# Substitutions in a nanobody directed at a bacterial DNA ligase

The surface covered by the nanobody lay near the C-terminal end of the target sequence, taken from the NAD-dependent DNA ligase of *Candidatus* Liberibacter solanacearum. It comprised helices, in which isoleucines sat among charged and aromatic residues, and an adjoining loop. All structures and binding outcomes described here were computed, and none was measured.

Target sequence: MTDFNTKLHNHLCSRGNLGNPLTDKERRQLKSLLKFEAKFLPTPRQLLKIINDFKPVSQLSFWEALIETEYLTKIVLHHRRWYYRLSDETPLLDADYDKIEIRIIKLAEHFPELYSLAHPIISEVGY

Starting nanobody (VHH): DVQLQASGGGSVQAGGSLRLSCVASQNASSLSLVGWYRQVPGSQRERVALILGGRIQYAGSVEGRFTISRDNAKNSIYLQMNNLKPEDSAVYYCRALKDTFYWGQGTQVTVSS

Structure prediction before any mutation:
Amino acid sequence: MTDFNTKLHNHLCSRGNLGNPLTDKERRQLKSLLKFEAKFLPTPRQLLKIINDFKPVSQLSFWEALIETEYLTKIVLHHRRWYYRLSDETPLLDADYDKIEIRIIKLAEHFPELYSLAHPIISEVGY
Amino acid sequence: DVQLQASGGGSVQAGGSLRLSCVASQNASSLSLVGWYRQVPGSQRERVALILGGRIQYAGSVEGRFTISRDNAKNSIYLQMNNLKPEDSAVYYCRALKDTFYWGQGTQVTVSS
């Protein structure tokens, strides 16, 4: 596996400071993969509806909260890779992504068992 | 709207101690997440310690040396930092969650060898 493939894998799967900046070629490859990943995520319009339809956390079963935590964490991490690794261009306003991050934190507050799933969002700011 | 005022930073020799304080403008018991984060120039802010749902979490690099606490009667969140190392030098920020995220102004901690 080439150094580029290792670097790309780290940017897709890892969090935190990843060391050396991406070359232009690496940035294009990462961007292409993020566009592919986006096919499996809600559209911006769908995501705004999800945000607006959030049920109070106290009304969720543990299993509903688990599903929300897993799903929402992937969405936020996808957004962070666009914003912090590639460019300032994102599909939604920062305030809308903040609402998703807040939701994840509230889920982990109410259901402490979910902290390990939410840990990347809680512990790392700006990645 | 919550205002957070951080203080207690300063310069200290390695092995020394500092106590950071963060005073909230509103009833601190209504804050769901409270914590301390730090930032070195050119890096992202990283978690140092937090309290969420009654649970305390520390970054591995500070566990056993730092203690986070809160005093709801004083609307205050504290970070006791013992056995300080040069790698602990950073701007420290307190953070709280209520309706949205709130950040305090940074307080500089400088640890010389």

Residues are numbered sequentially along each chain, without an antibody numbering scheme. In the starting model, the binder's complementarity-determining regions (CDRs) converged on target Ile105, which touched Leu33 of CDR1, Leu52 of CDR2, and Leu97 and Phe101 of CDR3. The binder's framework residues Tyr37 and Trp103 rested against Val125 in the target's loop.

## Trial 1: L52T

The predicted effect of L52T on binding was unfavorable, and the starting design remained the running best. Binder Leu52 had reached across target Ile105, Glu109, Tyr115 and Ile122, whereas the variant could not be placed with confidence. Threonine was probably too short to span this patch.

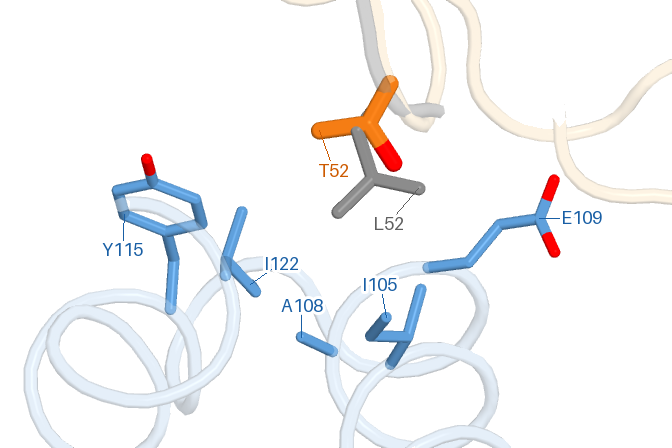
L52T laid onto the earlier design's pose, with the old side chain in gray, the new one in orange, and target residues including Ile105, Tyr115 and Ile122 in blue. These views use one predicted model apiece and draw its polar contacts as dashes; the description keeps to bonds found in a majority of the models.

## Trial 2: L33I

According to the prediction, the L33I variant bound worse than the running best, and it was discarded. Binder Leu33 had rested on target Ile105, but no reliable binding mode emerged with isoleucine. Since the two side chains are equally large and similarly hydrophobic, the loss suggested a sensitivity to shape, perhaps to branching near the backbone.

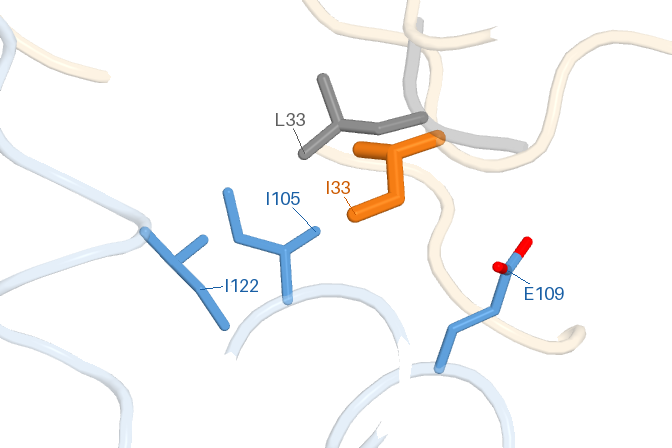
L33I beside target Ile105, Glu109 and Ile122.

## Trial 3: L50I

Compared with the running best, the binder carrying L50I showed essentially no change in predicted affinity. Leu50 in CDR2 had packed against target Ile122, which isoleucine only grazed. Close packing between these residues therefore seemed to matter little, and leucine was retained.

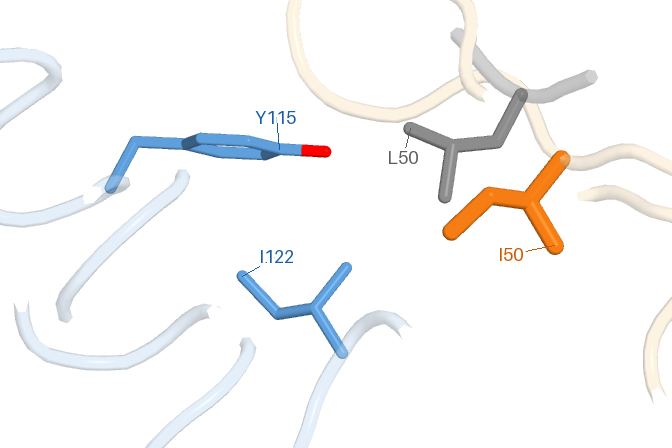
L50I with target Tyr115 and Ile122.

## Trial 4: L97T

The model estimated that L97T boosted binding, and this variant became the running best. Leu97 in CDR3 had lain against target Ile102, Ile105 and Lys106, while the smaller threonine only brushed the isoleucines. Elsewhere, binder Leu33 gained contact with target Ile122, binder Leu52 with target Ala108, and binder Phe101 with target Asp98, although binder Arg55 lost its hydrogen bond to the backbone of target Pro112. Removing bulk may have let the neighboring side chains settle closer to the target.

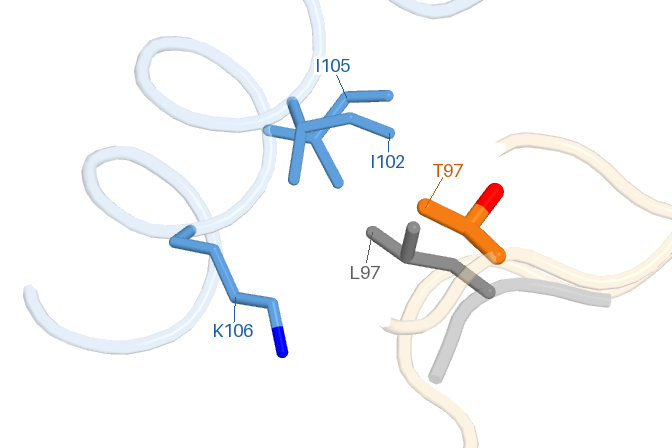
L97T facing target Ile102, Ile105 and Lys106.

## Trial 5: Q57M

Applied to this binder, Q57M was predicted to be neutral, and it was not adopted. In the running best, Gln57 of CDR2 formed hydrogen bonds with target Tyr115 and His119. Methionine replaced these with packing against target Tyr115 and Ile122, while binder Leu52 lost contact with that tyrosine. The new nonpolar contacts may have roughly repaid what was lost.

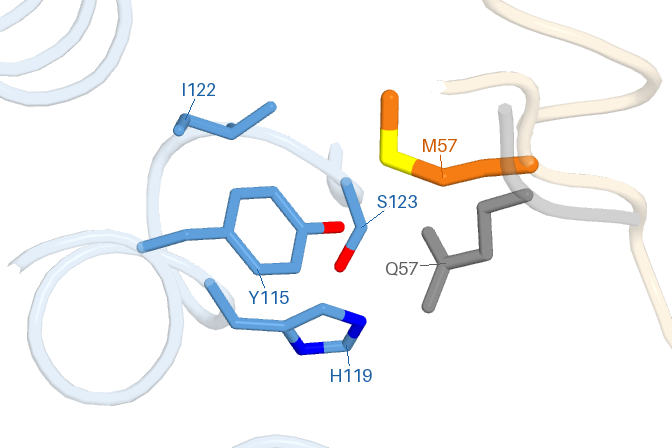
Q57M among target Tyr115, His119, Ile122 and Ser123.

## Trial 6: D99F

The next substitution, D99F, hurt predicted binding and was rejected. At this CDR3 position, aspartate and phenylalanine alike made only glancing contact with target Ile102, so the hydrophobic ring apparently found little to cover. New hydrogen bonds appeared elsewhere, but binder Leu33 separated from target Ile122, and binder Leu52 and Arg55 from target Tyr115. These losses may have outweighed the gains.

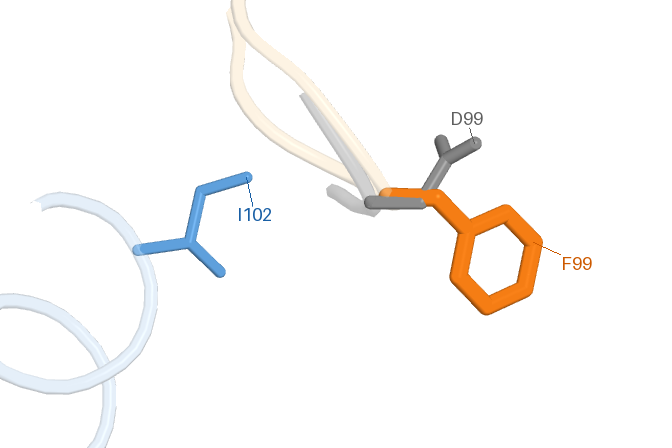
D99F near target Ile102.

## Trial 7: L50F/R95Y

For L50F/R95Y, the computed outcome was unfavorable, and neither substitution was kept. Binder Phe50 preserved leucine's contacts with target Ile122 and Ser123 and also reached Tyr115. In CDR3, Arg95 had lightly touched target Ile122 and Val125, whereas Tyr95 found no lasting partner. Binder Trp103 also lost target Val125, which binder Arg45 now contacted. The rings may have shifted the framework, but their effects could not be separated.

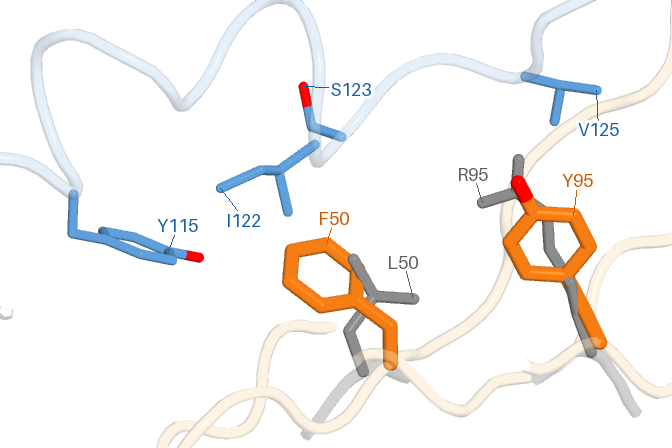
L50F/R95Y with target Tyr115, Ile122, Ser123 and Val125.

## Trial 8: L33W

The L33W variant was predicted to bind far worse than the running best and was set aside. Binder Leu33 had been seated against target Ile105 and Ile122, and with tryptophan the complex had no dependable arrangement. The indole was probably too large for a site where even isoleucine had fared poorly.

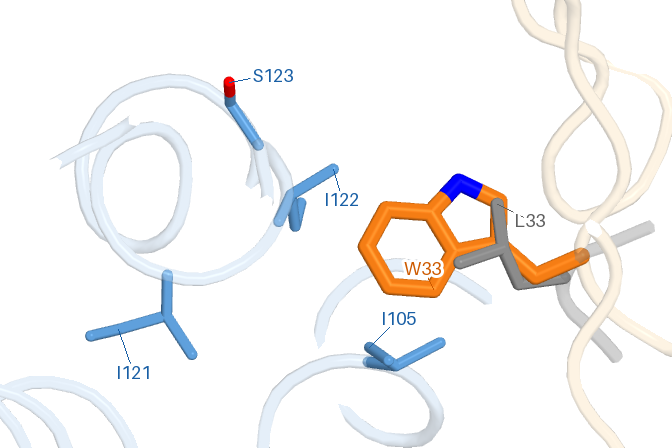
L33W beside target Ile105, Ile121, Ile122 and Ser123.

## Trial 9: S32G/R55S

Relative to the running best, the binder carrying S32G/R55S showed a loss of modelled affinity and was dropped. Ser32 in CDR1 had formed a hydrogen bond with target Glu109, which glycine, lacking a hydroxyl, scarcely contacted. Arg55 in CDR2 had leaned on target Tyr115, whereas the shorter serine made no persistent contact. Binder Gln57 also lost its hydrogen bonds, although the framework gained others. Either substitution could have caused the decline.

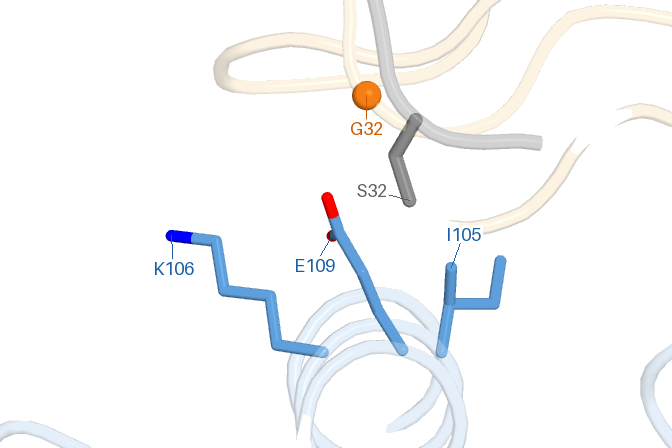
S32G with target Ile105, Lys106 and Glu109.

## Trial 10: T97P/D99Y

The model estimated that T97P/D99Y greatly diminished binding, so the running best stood. Binder Thr97 had skimmed target Ile102 and Ile105, and binder Asp99 had grazed the first of these, but the variant's position was too uncertain to assign contacts. Proline restricts the backbone and may have distorted CDR3. Tyrosine may also have contributed, given the earlier result with phenylalanine at that position.

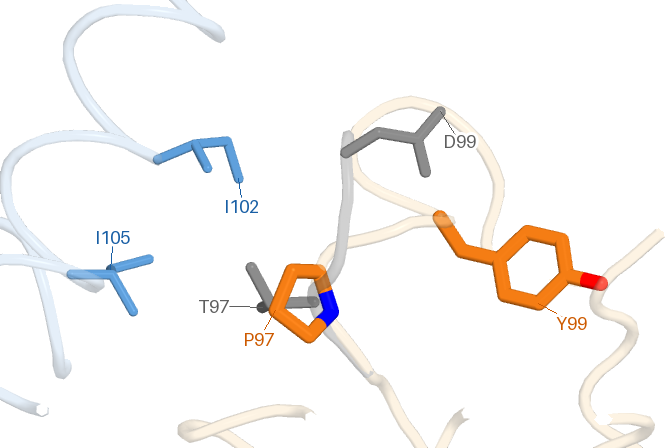
T97P/D99Y laid onto the earlier design's pose, beside target Ile102 and Ile105.

## Trial 11: R95H/F101Y

Applied together, R95H/F101Y was predicted to be beneficial, and both CDR3 substitutions joined L97T in the running best. Binder His95 packed against target Val125, which arginine had only brushed. Binder Phe101 had contacted target Asp98, Glu101, Ile102 and Ile105. Tyrosine gave up Ile105, reached target Val125 and Gly126, and formed a hydrogen bond with target Glu101, whose carboxylate is a natural partner for a phenolic hydroxyl.

Further hydrogen bonds linked binder Ser32 and the backbone of binder Lys98 to target Lys106, and binder Tyr37 to the backbone of target Val125. The pair appeared to engage helix and loop together, although neither substitution could be credited alone.

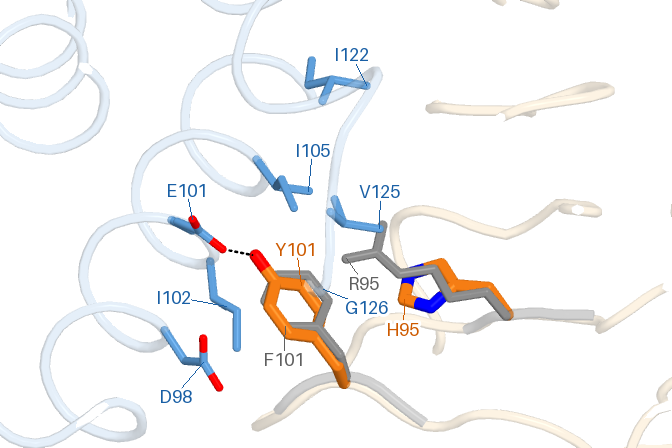
R95H/F101Y with target residues including Asp98, Glu101, Ile102 and Val125.

## Trial 12: Y101W

The following trial concerned Y101W, which severely hurt predicted binding and was rejected. Binder Trp101 kept tyrosine's hydrogen bond to target Glu101 and its contact with Val125, but traded target Asp98, Ile102 and Gly126 for Ile105. The hydrogen bond alone was apparently insufficient, and the larger ring probably fitted poorly between helix and loop.

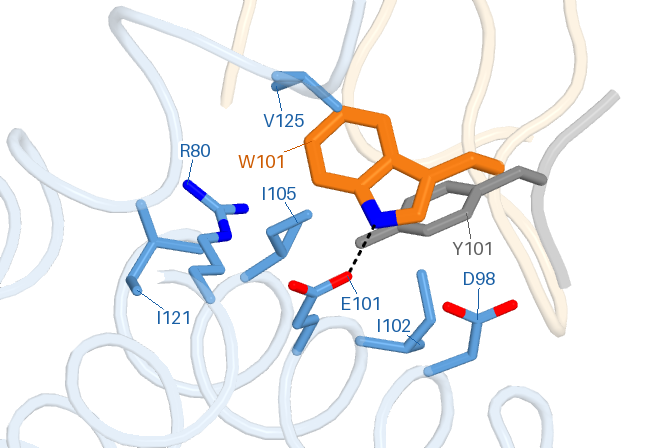
Y101W with target residues including Glu101, Ile102, Ile105 and Val125.

## Trial 13: Q57D

The predicted effect of Q57D was favorable, and it was carried into the running best. At this stage, binder Gln57 packed against and hydrogen-bonded to target His119, whereas aspartate formed hydrogen bonds with both target Tyr115 and His119. A short, charged acceptor may have held these donors more firmly than glutamine did, an interaction unavailable to the methionine tried earlier.

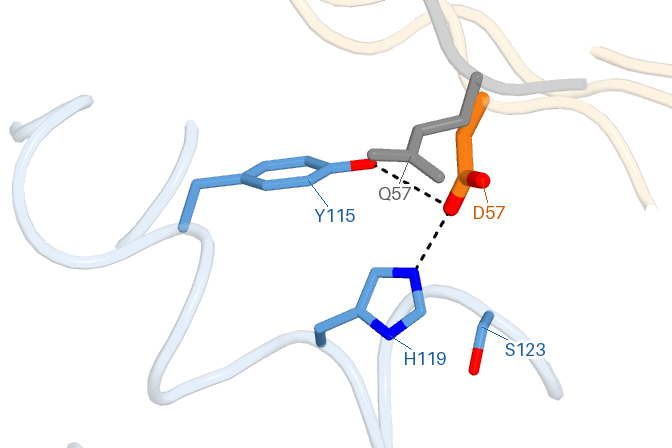
Q57D facing target Tyr115, His119 and Ser123.

## Trial 14: L52H

According to the prediction, the L52H variant bound about as well as the running best, which kept its leucine. Binder His52 preserved packing with target Ala108, Glu109 and Ile122, lost Tyr115, and exchanged packing on target Ile105 for a hydrogen bond to its backbone. Binder Leu33 also lost target Ile122. Unlike threonine, histidine seemed large enough to cover much of the patch, with the new bond perhaps offsetting the losses.

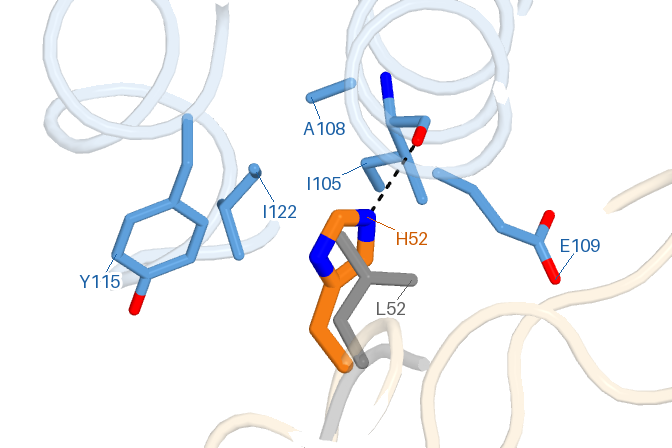
L52H among target Ile105, Ala108, Glu109, Tyr115 and Ile122.

## Trial 15: L52R/Y101Q

In comparison to the running best, the binder carrying L52R/Y101Q showed a large loss of predicted affinity and was discarded. No trustworthy complex was obtained, so new contacts could not explain the result. Arginine introduced a long, charged chain where binder Leu52 had covered target Ile105 and Ile122, while glutamine removed the ring that had bridged target Ile102 and Val125. Either or both could have been responsible.

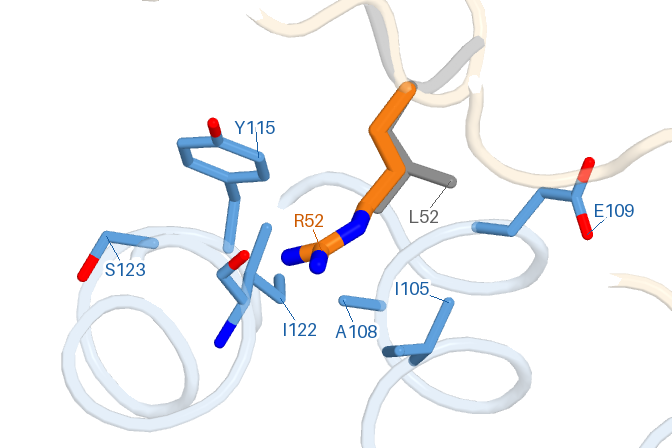
L52R laid onto the earlier design's pose, with target residues including Ile105, Glu109, Tyr115 and Ile122.

## Trial 16: A28L

The model estimated that A28L left binding essentially unchanged, and alanine was retained. Neither residue at this CDR1 position made sustained contact with the target, so the added hydrophobic surface presumably went unused. Elsewhere, binder Asp57 gained packing with target Tyr115, and binder Gln44 lost contact with target Leu18.

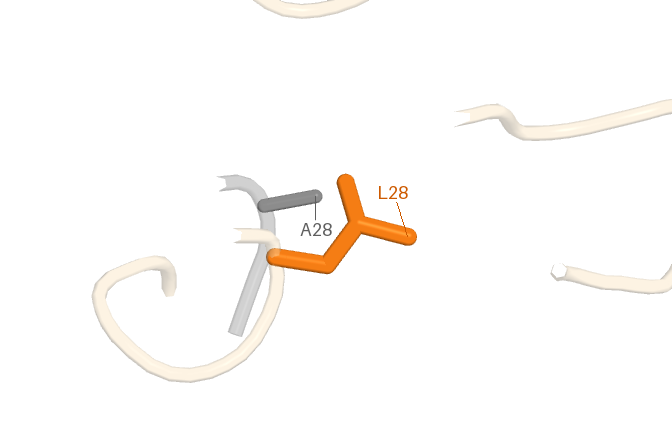
A28L, with no target residue close enough to be drawn.

## The final design and the preferences of the target

The best design overall carried Q57D/R95H/L97T/F101Y. It was predicted to bind far better than the starting nanobody, although confidence in its modelled interface was only moderate.

Final nanobody: DVQLQASGGGSVQAGGSLRLSCVASQNASSLSLVGWYRQVPGSQRERVALILGGRIDYAGSVEGRFTISRDNAKNSIYLQMNNLKPEDSAVYYCHATKDTYYWGQGTQVTVSS

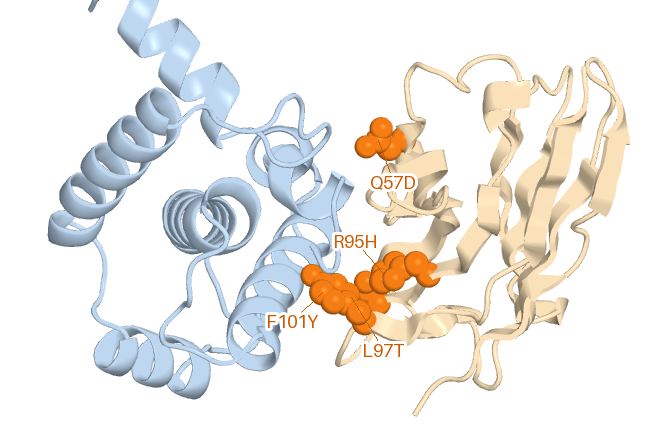
The final complex, with the target in pale blue, the binder in pale orange, and the side chains of Q57D/R95H/L97T/F101Y as orange spheres.

Over target Ile105 and Ile122, the predictions favored medium-sized side chains: leucine at binder position 33, and leucine or histidine at 52. Beside target Ile102, they preferred the smaller threonine to leucine at binder position 97. Binder His95 and Tyr101 were favored as a pair, joining framework Tyr37 and Trp103 around target Val125, with Tyr101 also bonding to target Glu101. The target's polar residues were well served by binder Asp57 opposite Tyr115 and His119, and by keeping binder Ser32 and Arg55, which were tested only together.

The predictions were indifferent to L50I and A28L, but argued against isoleucine at binder position 33, threonine at 52, phenylalanine at 99, and especially tryptophan at 33 or 101. They also disfavored L50F/R95Y and, strongly, T97P/D99Y and L52R/Y101Q, each judged only as a pair. Overall, they favored close-fitting side chains and well-placed hydrogen bonds over added bulk.